Reading side-chain swaps in a nanobody against a bacterial DUF433 protein

The target is a bacterial protein containing a DUF433 domain: MQFEDYFYFFEDEIRLKGHRIWIDDVVNYYHQGYSPEQIASEFPGLKLEVLYATIAYYLHNQAQIDAYITQLKAWRERQYQTARTNSMMHRLRERVQRSP

The starting design is a 122-residue nanobody: QVQLVESGGGSVQPGESLRLSCQASGRLSDIKVVAWYRQAPGKQRELVARIRSSGDIAYGDSAWGRFTISRDNTRNTVYLQMTSLNVEDTAVYYCNGFRLNVPNGPTLLEYWGRGTQVTVSS

A model of the two together, with the target as the first chain:
Amino acid sequence: MQFEDYFYFFEDEIRLKGHRIWIDDVVNYYHQGYSPEQIASEFPGLKLEVLYATIAYYLHNQAQIDAYITQLKAWRERQYQTARTNSMMHRLRERVQRSP
Amino acid sequence: QVQLVESGGGSVQPGESLRLSCQASGRLSDIKVVAWYRQAPGKQRELVARIRSSGDIAYGDSAWGRFTISRDNTRNTVYLQMTSLNVEDTAVYYCNGFRLNVPNGPTLLEYWGRGTQVTVSS
């Protein structure tokens, strides 16, 4: 079993397989100093195996995933700035679940 | 190596139409998100339209109701059909694409074309 088996890689997104949780959501809590147990409490129904696999994947690819998250944030900011007259629609789109 | 090349720009009168093309040198299916941006003199680059490989489409406010983005993987091309053009649409139009590369750690690869000029004047 490889780390990638825990994720769904779709377009520009890295989603935890079986969950509506993205890797940047988990990593953001990790950067704030949350313990794995504290992170789990933020995501009801997240299996601990999936959570620990996500953290391990992050630590194994830390430089690349940090860069990915930075690029993703920059891209989202460009979209937000461009669509400022539709800010309600832009915020709604960002909060809607990204996978079918 | 993927390159994005824009074409189809030119000078038109208000009310006329243009179709821009963005052709990928590699497989377009490897480019999961393709967008058109534009930049008018003295202004910041703004999103015009975006299409994902899934077919999901979004438009910026300036394009809504007038422009259509479409994707043709057999021709390795993304199109921007522009109708009801006005002077405010004068800009350099850029093709932009993203690919998530997963092997050996995930990397978001970004590609930009050199742009094509669209000029709308009477």

Residues are numbered sequentially along each chain, without an antibody numbering scheme. Every structure and every effect on binding described here comes from computation, not experiment.

The binder's CDR3 loop lies across the target's strand residues Phe9 and Ile14 and a helical surface running from Tyr57 to Arg78. CDR1 and CDR2 meet the target's acidic loop at Glu11, where binder Arg52 forms salt bridges with Glu11 and Asp12. Framework residues reach target Gln79, Thr85 and Asn86. Each design makes one swap in the binder and is compared with the reference, the best design so far, initially the starting sequence.

Problem: Is the Val102→Ile design, altered in CDR3, predicted to out-bind the reference?

Solution: No, it ties, and the reference stays. Isoleucine rests against target Phe9 just as valine does, so its extra carbon seems to add little. Elsewhere, binder Val33 gains contact with target Trp75, without evident benefit.

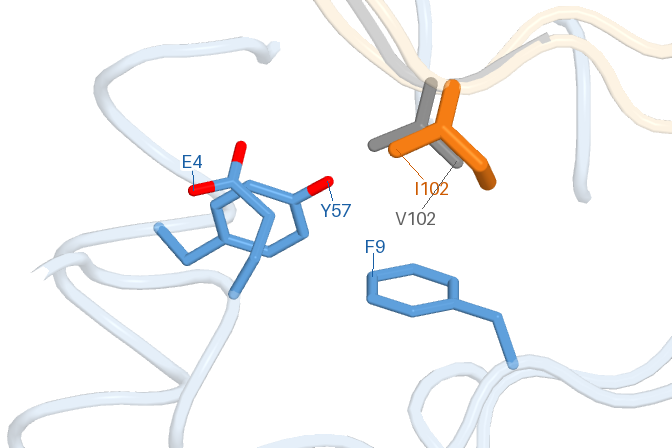
Val102→Ile near target Glu4, Phe9 and Tyr57, with the old side chain gray, the new one orange and target residues blue. Here and below, any dashes link polar atoms that lie close in one sampled model; the text follows the consensus of the predictions, so the two can differ.

Problem: Judge Gly105→His in CDR3. Does predicted binding drop?

Solution: Yes, it drops. The glycine backbone hydrogen-bonds to target Gln64, while the histidine variant cannot be placed reliably. Glycine may permit a loop shape that a bulky side chain resists.

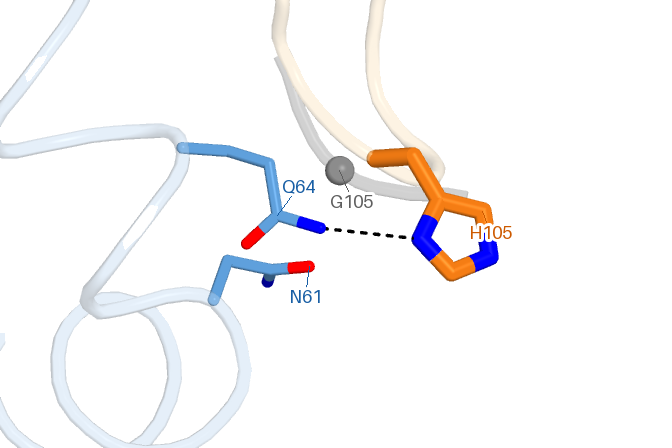
Gly105→His near target Asn61 and Gln64.

Problem: Does Leu108→Ile in CDR3 reduce the predicted affinity?

Solution: No, it leaves it about as it is, and leucine is kept. Isoleucine still lies against target Tyr68 and Gln71 but loses leucine's contact with Asp12, which suggests that this contact is dispensable.

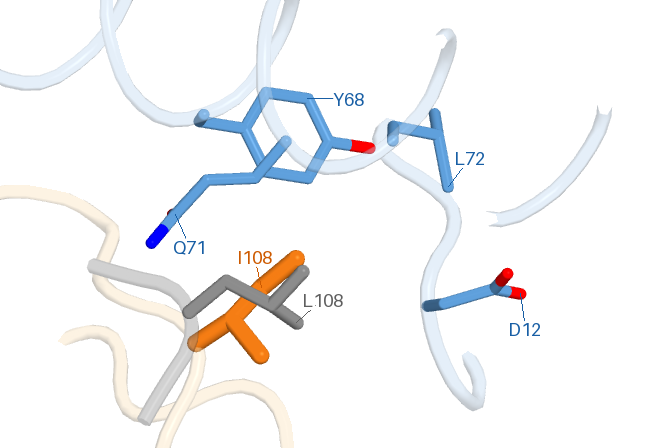
Leu108→Ile near target Asp12, Tyr68, Gln71 and Leu72.

Problem: Consider Asn104→Thr in CDR3. Does it raise, lower or preserve modelled binding?

Solution: It lowers it. Asn104 hydrogen-bonds to target Gln64 through its backbone, and the variant's placement is uncertain. Threonine branches next to the backbone, so it may disfavor the turn that presents this bond.

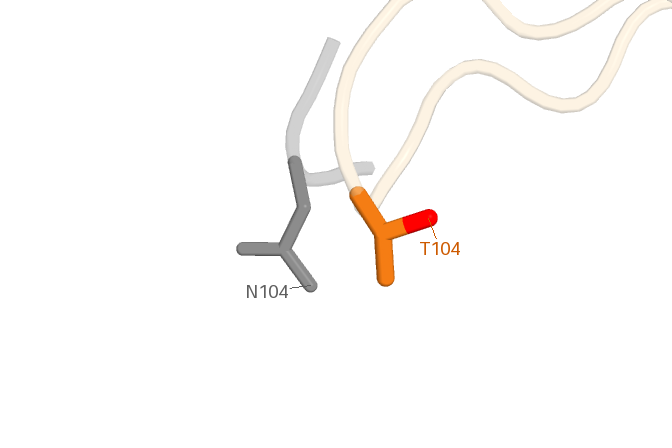
Asn104→Thr, with no target residue close enough to draw.

Problem: Is Leu100→Asp in CDR3 expected to disrupt association with the target?

Solution: Yes, severely. Leucine sits against a hydrophobic patch made of target Phe9, Ile14 and Tyr68. Aspartate yields no trustworthy pose, plausibly because burying a charge there is costly, especially beside an acidic loop.

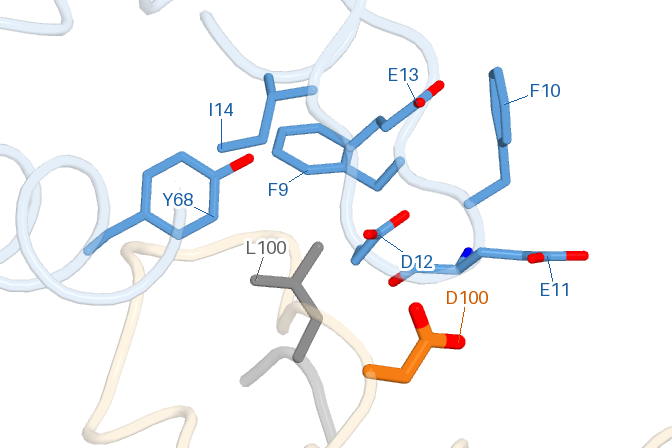
Leu100→Asp near target Phe9 through Ile14 and Tyr68.

Problem: Would Pro106→Ile in CDR3 make this a weaker binder in the model?

Solution: Yes, much weaker. Proline nestles among target Ile14, Tyr57, Asn61 and Ile65, whereas the isoleucine variant has no dependable placement. Hydrophobicity alone seems insufficient, and the compact, backbone-restraining ring probably matters.

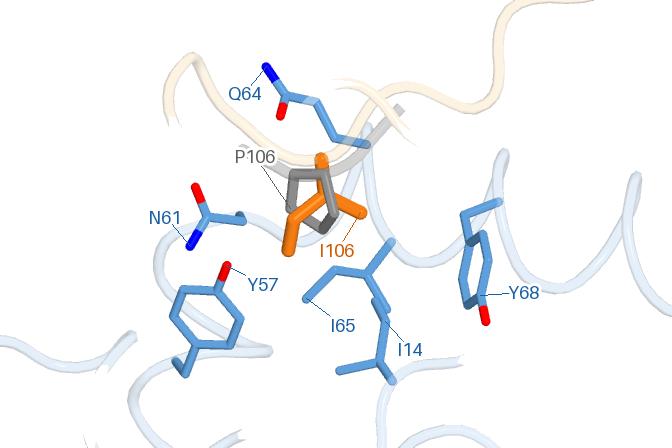
Pro106→Ile near target Ile14, Tyr57, Asn61, Gln64, Ile65 and Tyr68.

Problem: Can the Pro106→Asn design beat the reference in predicted binding?

Solution: No, it falls far short, and its pose is unresolved. Asparagine gives up the ring and brings a polar amide to a largely hydrophobic pocket. Either change could be responsible.

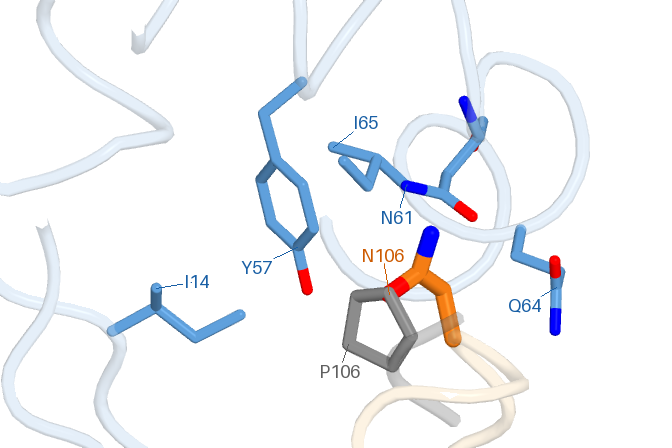
Pro106→Asn laid onto the earlier design's pose, near target Ile14, Tyr57, Asn61, Gln64 and Ile65.

Problem: Judge Glu110→Gly in CDR3. Does computed binding drop?

Solution: Yes, steeply. Glutamate forms a salt bridge with target Arg78, which glycine cannot make, and no reliable complex emerges. The lost charge pair is a likely cause, though a floppier backbone could contribute.

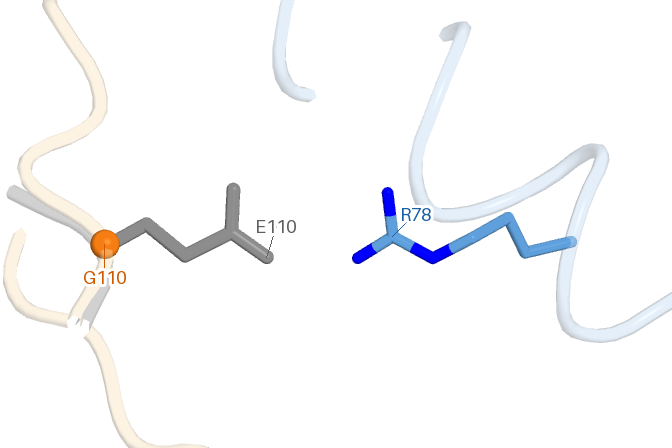
Glu110→Gly laid onto the earlier design's pose, near target Arg78.

Problem: Does Leu100→Asn reduce the expected affinity?

Solution: Yes, greatly, and the variant cannot be positioned with confidence. Neutral asparagine fares badly just as aspartate does, so charge alone is an unlikely explanation. The patch around target Phe9 and Tyr68 appears to need a nonpolar partner.

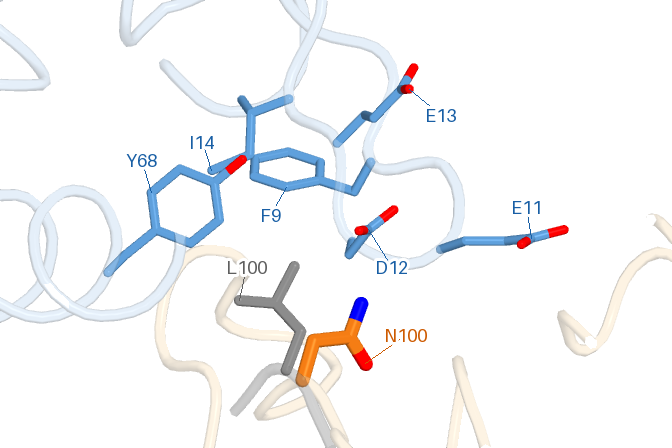
Leu100→Asn near target Phe9, Glu11 through Ile14 and Tyr68.

Problem: Consider Ser54→Asn in CDR2. Does it raise, lower or preserve predicted binding?

Solution: It roughly preserves it, and serine stays. Asparagine keeps the contact with target Phe10 but loses serine's backbone and side-chain hydrogen bonds to Glu11. Binder Arg52 and Ser53 also hold Glu11, which may make those bonds redundant.

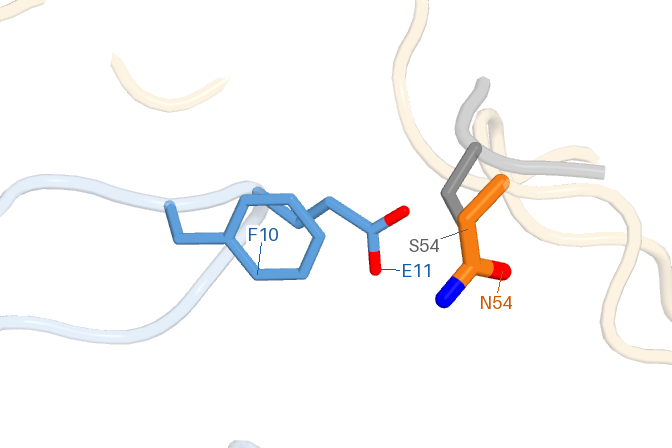
Ser54→Asn near target Phe10 and Glu11.

Problem: Does Val102→Leu disrupt the modelled association?

Solution: Yes, association weakens. Valine and isoleucine both lean on target Phe9, but leucine leaves the pose in doubt. Since leucine and isoleucine are the same size, the position may prefer the branch next to the backbone that valine and isoleucine share.

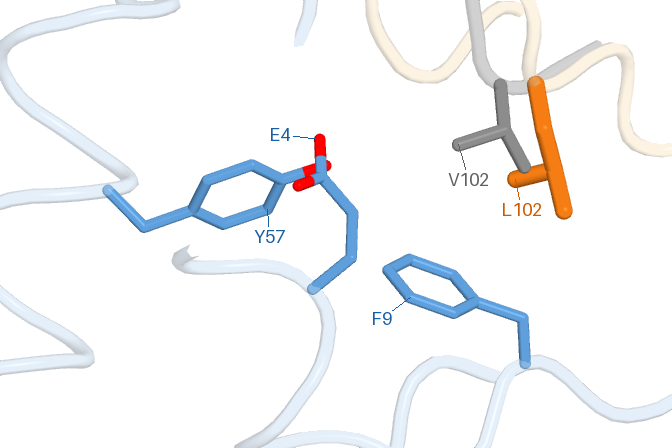
Val102→Leu near target Glu4, Phe9 and Tyr57.

Problem: Would Phe98→Gly in CDR3 make the predicted binding weaker?

Solution: Not weaker, just about equivalent, so the reference stands. Phenylalanine lies against target Trp75, whereas glycine only grazes it and the binder shifts position. The shift may compensate, or the ring may contribute little overall.

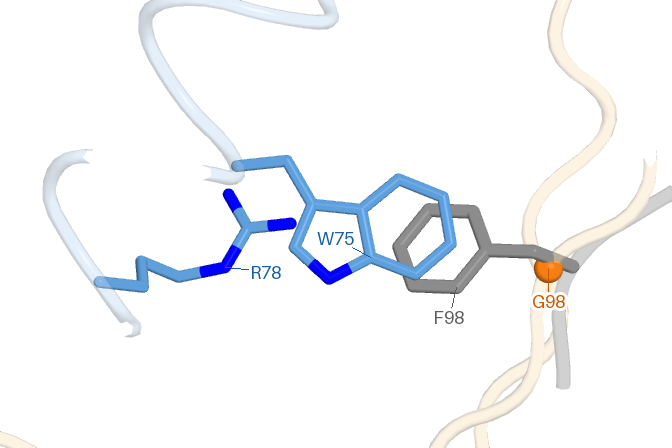
Phe98→Gly near target Trp75 and Arg78.

Problem: Is the Pro106→Leu design expected to out-bind the reference?

Solution: No, it falls well short by a large margin. Proline's snug fit among target Ile14, Tyr57, Asn61 and Ile65 gives way to an uncertain pose. Moving the branch outward from where isoleucine has it does not help, again pointing to the ring.

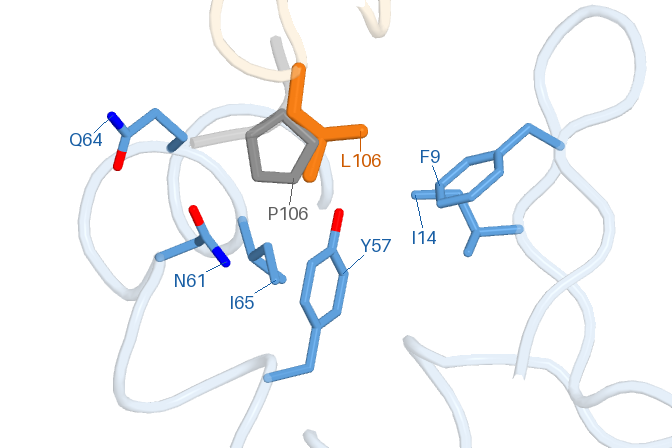
Pro106→Leu near target Phe9, Ile14, Tyr57, Asn61, Gln64 and Ile65.

Problem: Judge Val33→Ile in CDR1. Does predicted binding drop?

Solution: No, it climbs, and this design becomes the reference. Valine has no consistent contact with the target, while isoleucine reaches target Asp12. The added carbon probably fills a gap beside the acidic loop while keeping valine's branching.

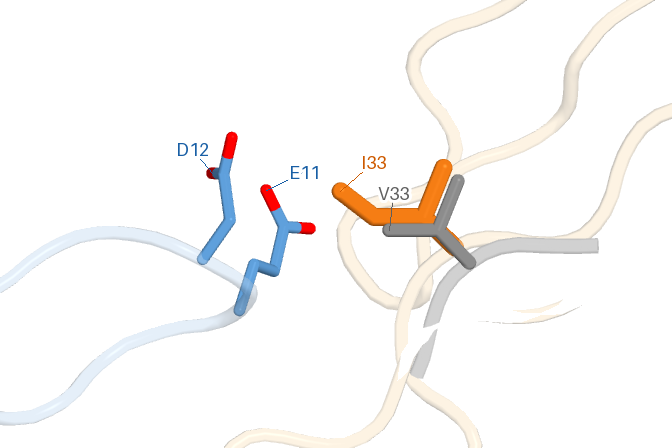
Val33→Ile near target Glu11 and Asp12.

Problem: With Ile33 in place, does Tyr59→Asp in CDR2 reduce the computed affinity?

Solution: Yes, sharply. Tyr59 has no steady target contact in the reference, and the variant has no credible pose, so contacts do not explain the loss. The aromatic ring might support the binder's own structure.

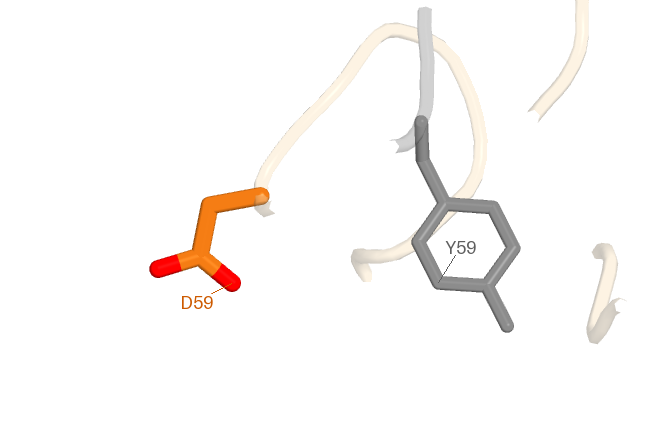
Tyr59→Asp laid onto the earlier design's pose, with no target residue close enough to draw.

Problem: Consider Phe98→Leu. Does it raise, lower or preserve predicted binding?

Solution: It raises it, and the new reference carries both Ile33 and Leu98. Leucine keeps the contact with target Trp75, and binder Leu108 now also meets target Leu72. A smaller hydrophobic side chain may let CDR3 settle more closely without abandoning the tryptophan, as glycine largely does.

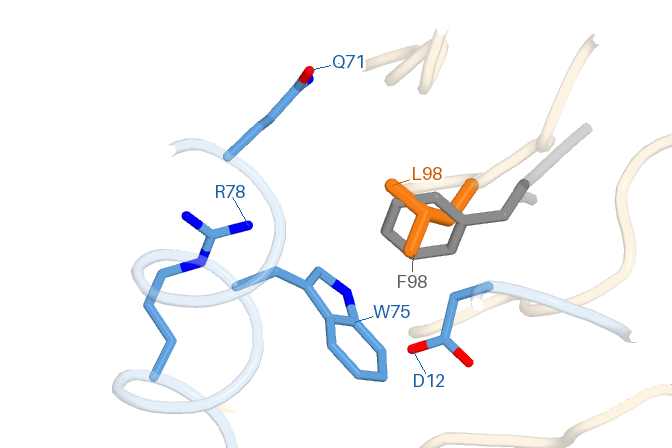
Phe98→Leu near target Asp12, Gln71, Trp75 and Arg78.

Problem: Is Leu98→Thr predicted to disrupt association?

Solution: Yes, association suffers, and leucine stays. Shorter and more polar, threonine scarcely reaches target Trp75. Leucine's advantage probably lies in how well it fits there, since Trp75 contact alone does not put phenylalanine ahead of glycine.

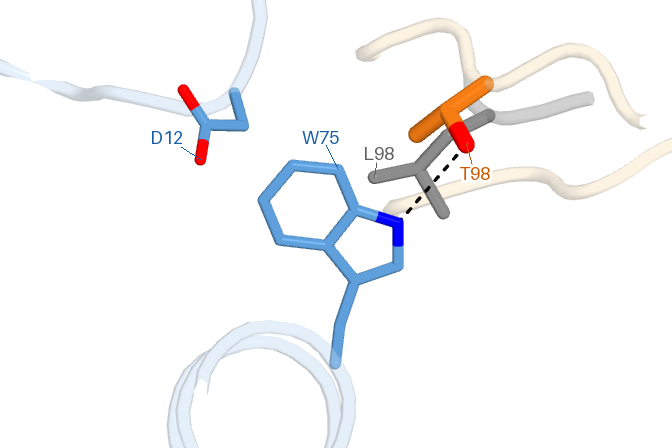
Leu98→Thr near target Asp12 and Trp75.

Problem: Would Pro106→Leu, now alongside Ile33 and Leu98, make a weaker binder in the model?

Solution: Yes, far weaker. Leucine touches target Tyr57, Asn61 and Ile65 but misses Ile14, and binder Asn104 and Gly105 lose their backbone hydrogen bonds to target Gln64. This suggests that proline both fills the pocket and holds the neighboring backbone in position.

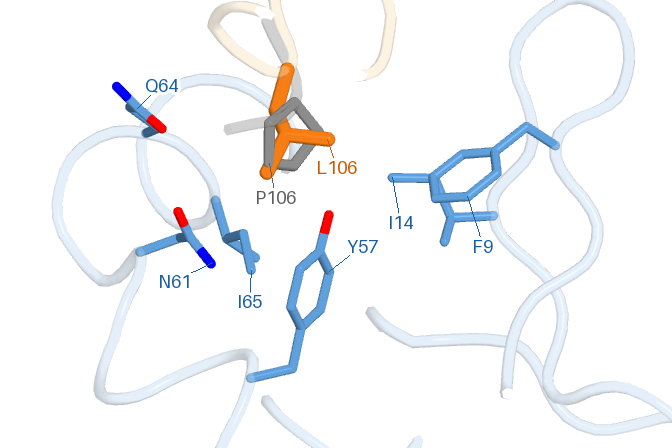
Pro106→Leu near target Phe9, Ile14, Tyr57, Asn61, Gln64 and Ile65.

Problem: Can Ile57→Tyr in the binder's CDR2 out-bind the reference in the prediction?

Solution: No, it ties, and isoleucine is kept. Isoleucine only brushes target Thr85, and tyrosine finds no lasting contact. The position seems too peripheral for a larger ring to matter.

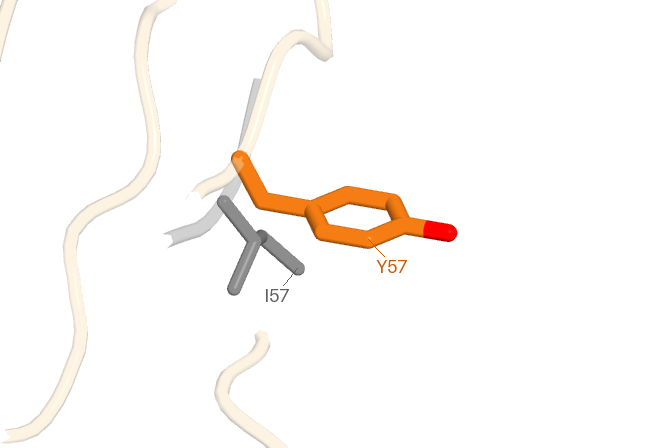
Ile57→Tyr, with no target residue close enough to draw.

The best design combines Val33→Ile and Phe98→Leu and is predicted to bind far better than the start, with a confidently modelled interface: QVQLVESGGGSVQPGESLRLSCQASGRLSDIKIVAWYRQAPGKQRELVARIRSSGDIAYGDSAWGRFTISRDNTRNTVYLQMTSLNVEDTAVYYCNGLRLNVPNGPTLLEYWGRGTQVTVSS

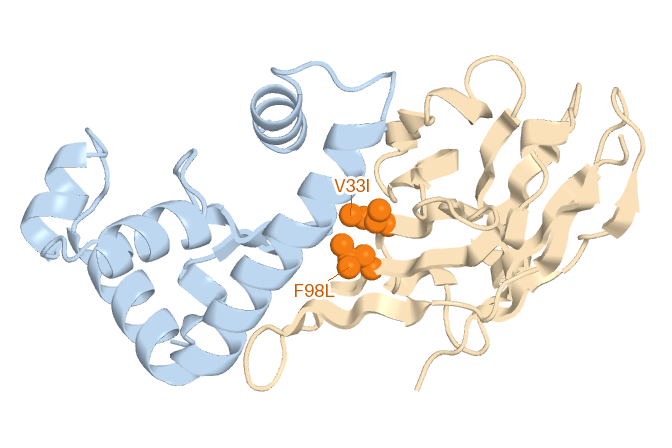
The whole final complex, with the target pale blue, the binder pale orange and the side chains that differ from the start as orange spheres.

The predictions favor a binder whose CDR3 fits the target's hydrophobic surface closely. That means nonpolar Leu100 against target Phe9 and Tyr68, and Pro106 in the pocket of Ile14, Tyr57, Asn61 and Ile65. Binder Asn104 and Gly105 are best left to present their backbone to target Gln64, and Glu110 to pair with target Arg78.

Around target Trp75, medium-sized aliphatic side chains do best: leucine at binder position 98 and isoleucine at 33, which in the final model touches Glu11 and Asp12 as well. Binder Arg52 and Ser53 also hold that acidic loop, though no swap tests them. Isoleucine is tolerated at binder positions 102 and 108, asparagine at 54 and tyrosine at 57, without gain.

The predictions argue most strongly against polar residues at binder position 100, replacing Pro106, glycine at 110 and aspartate at 59. They also disfavor threonine at 98 or 104, leucine at 102 and histidine at 105.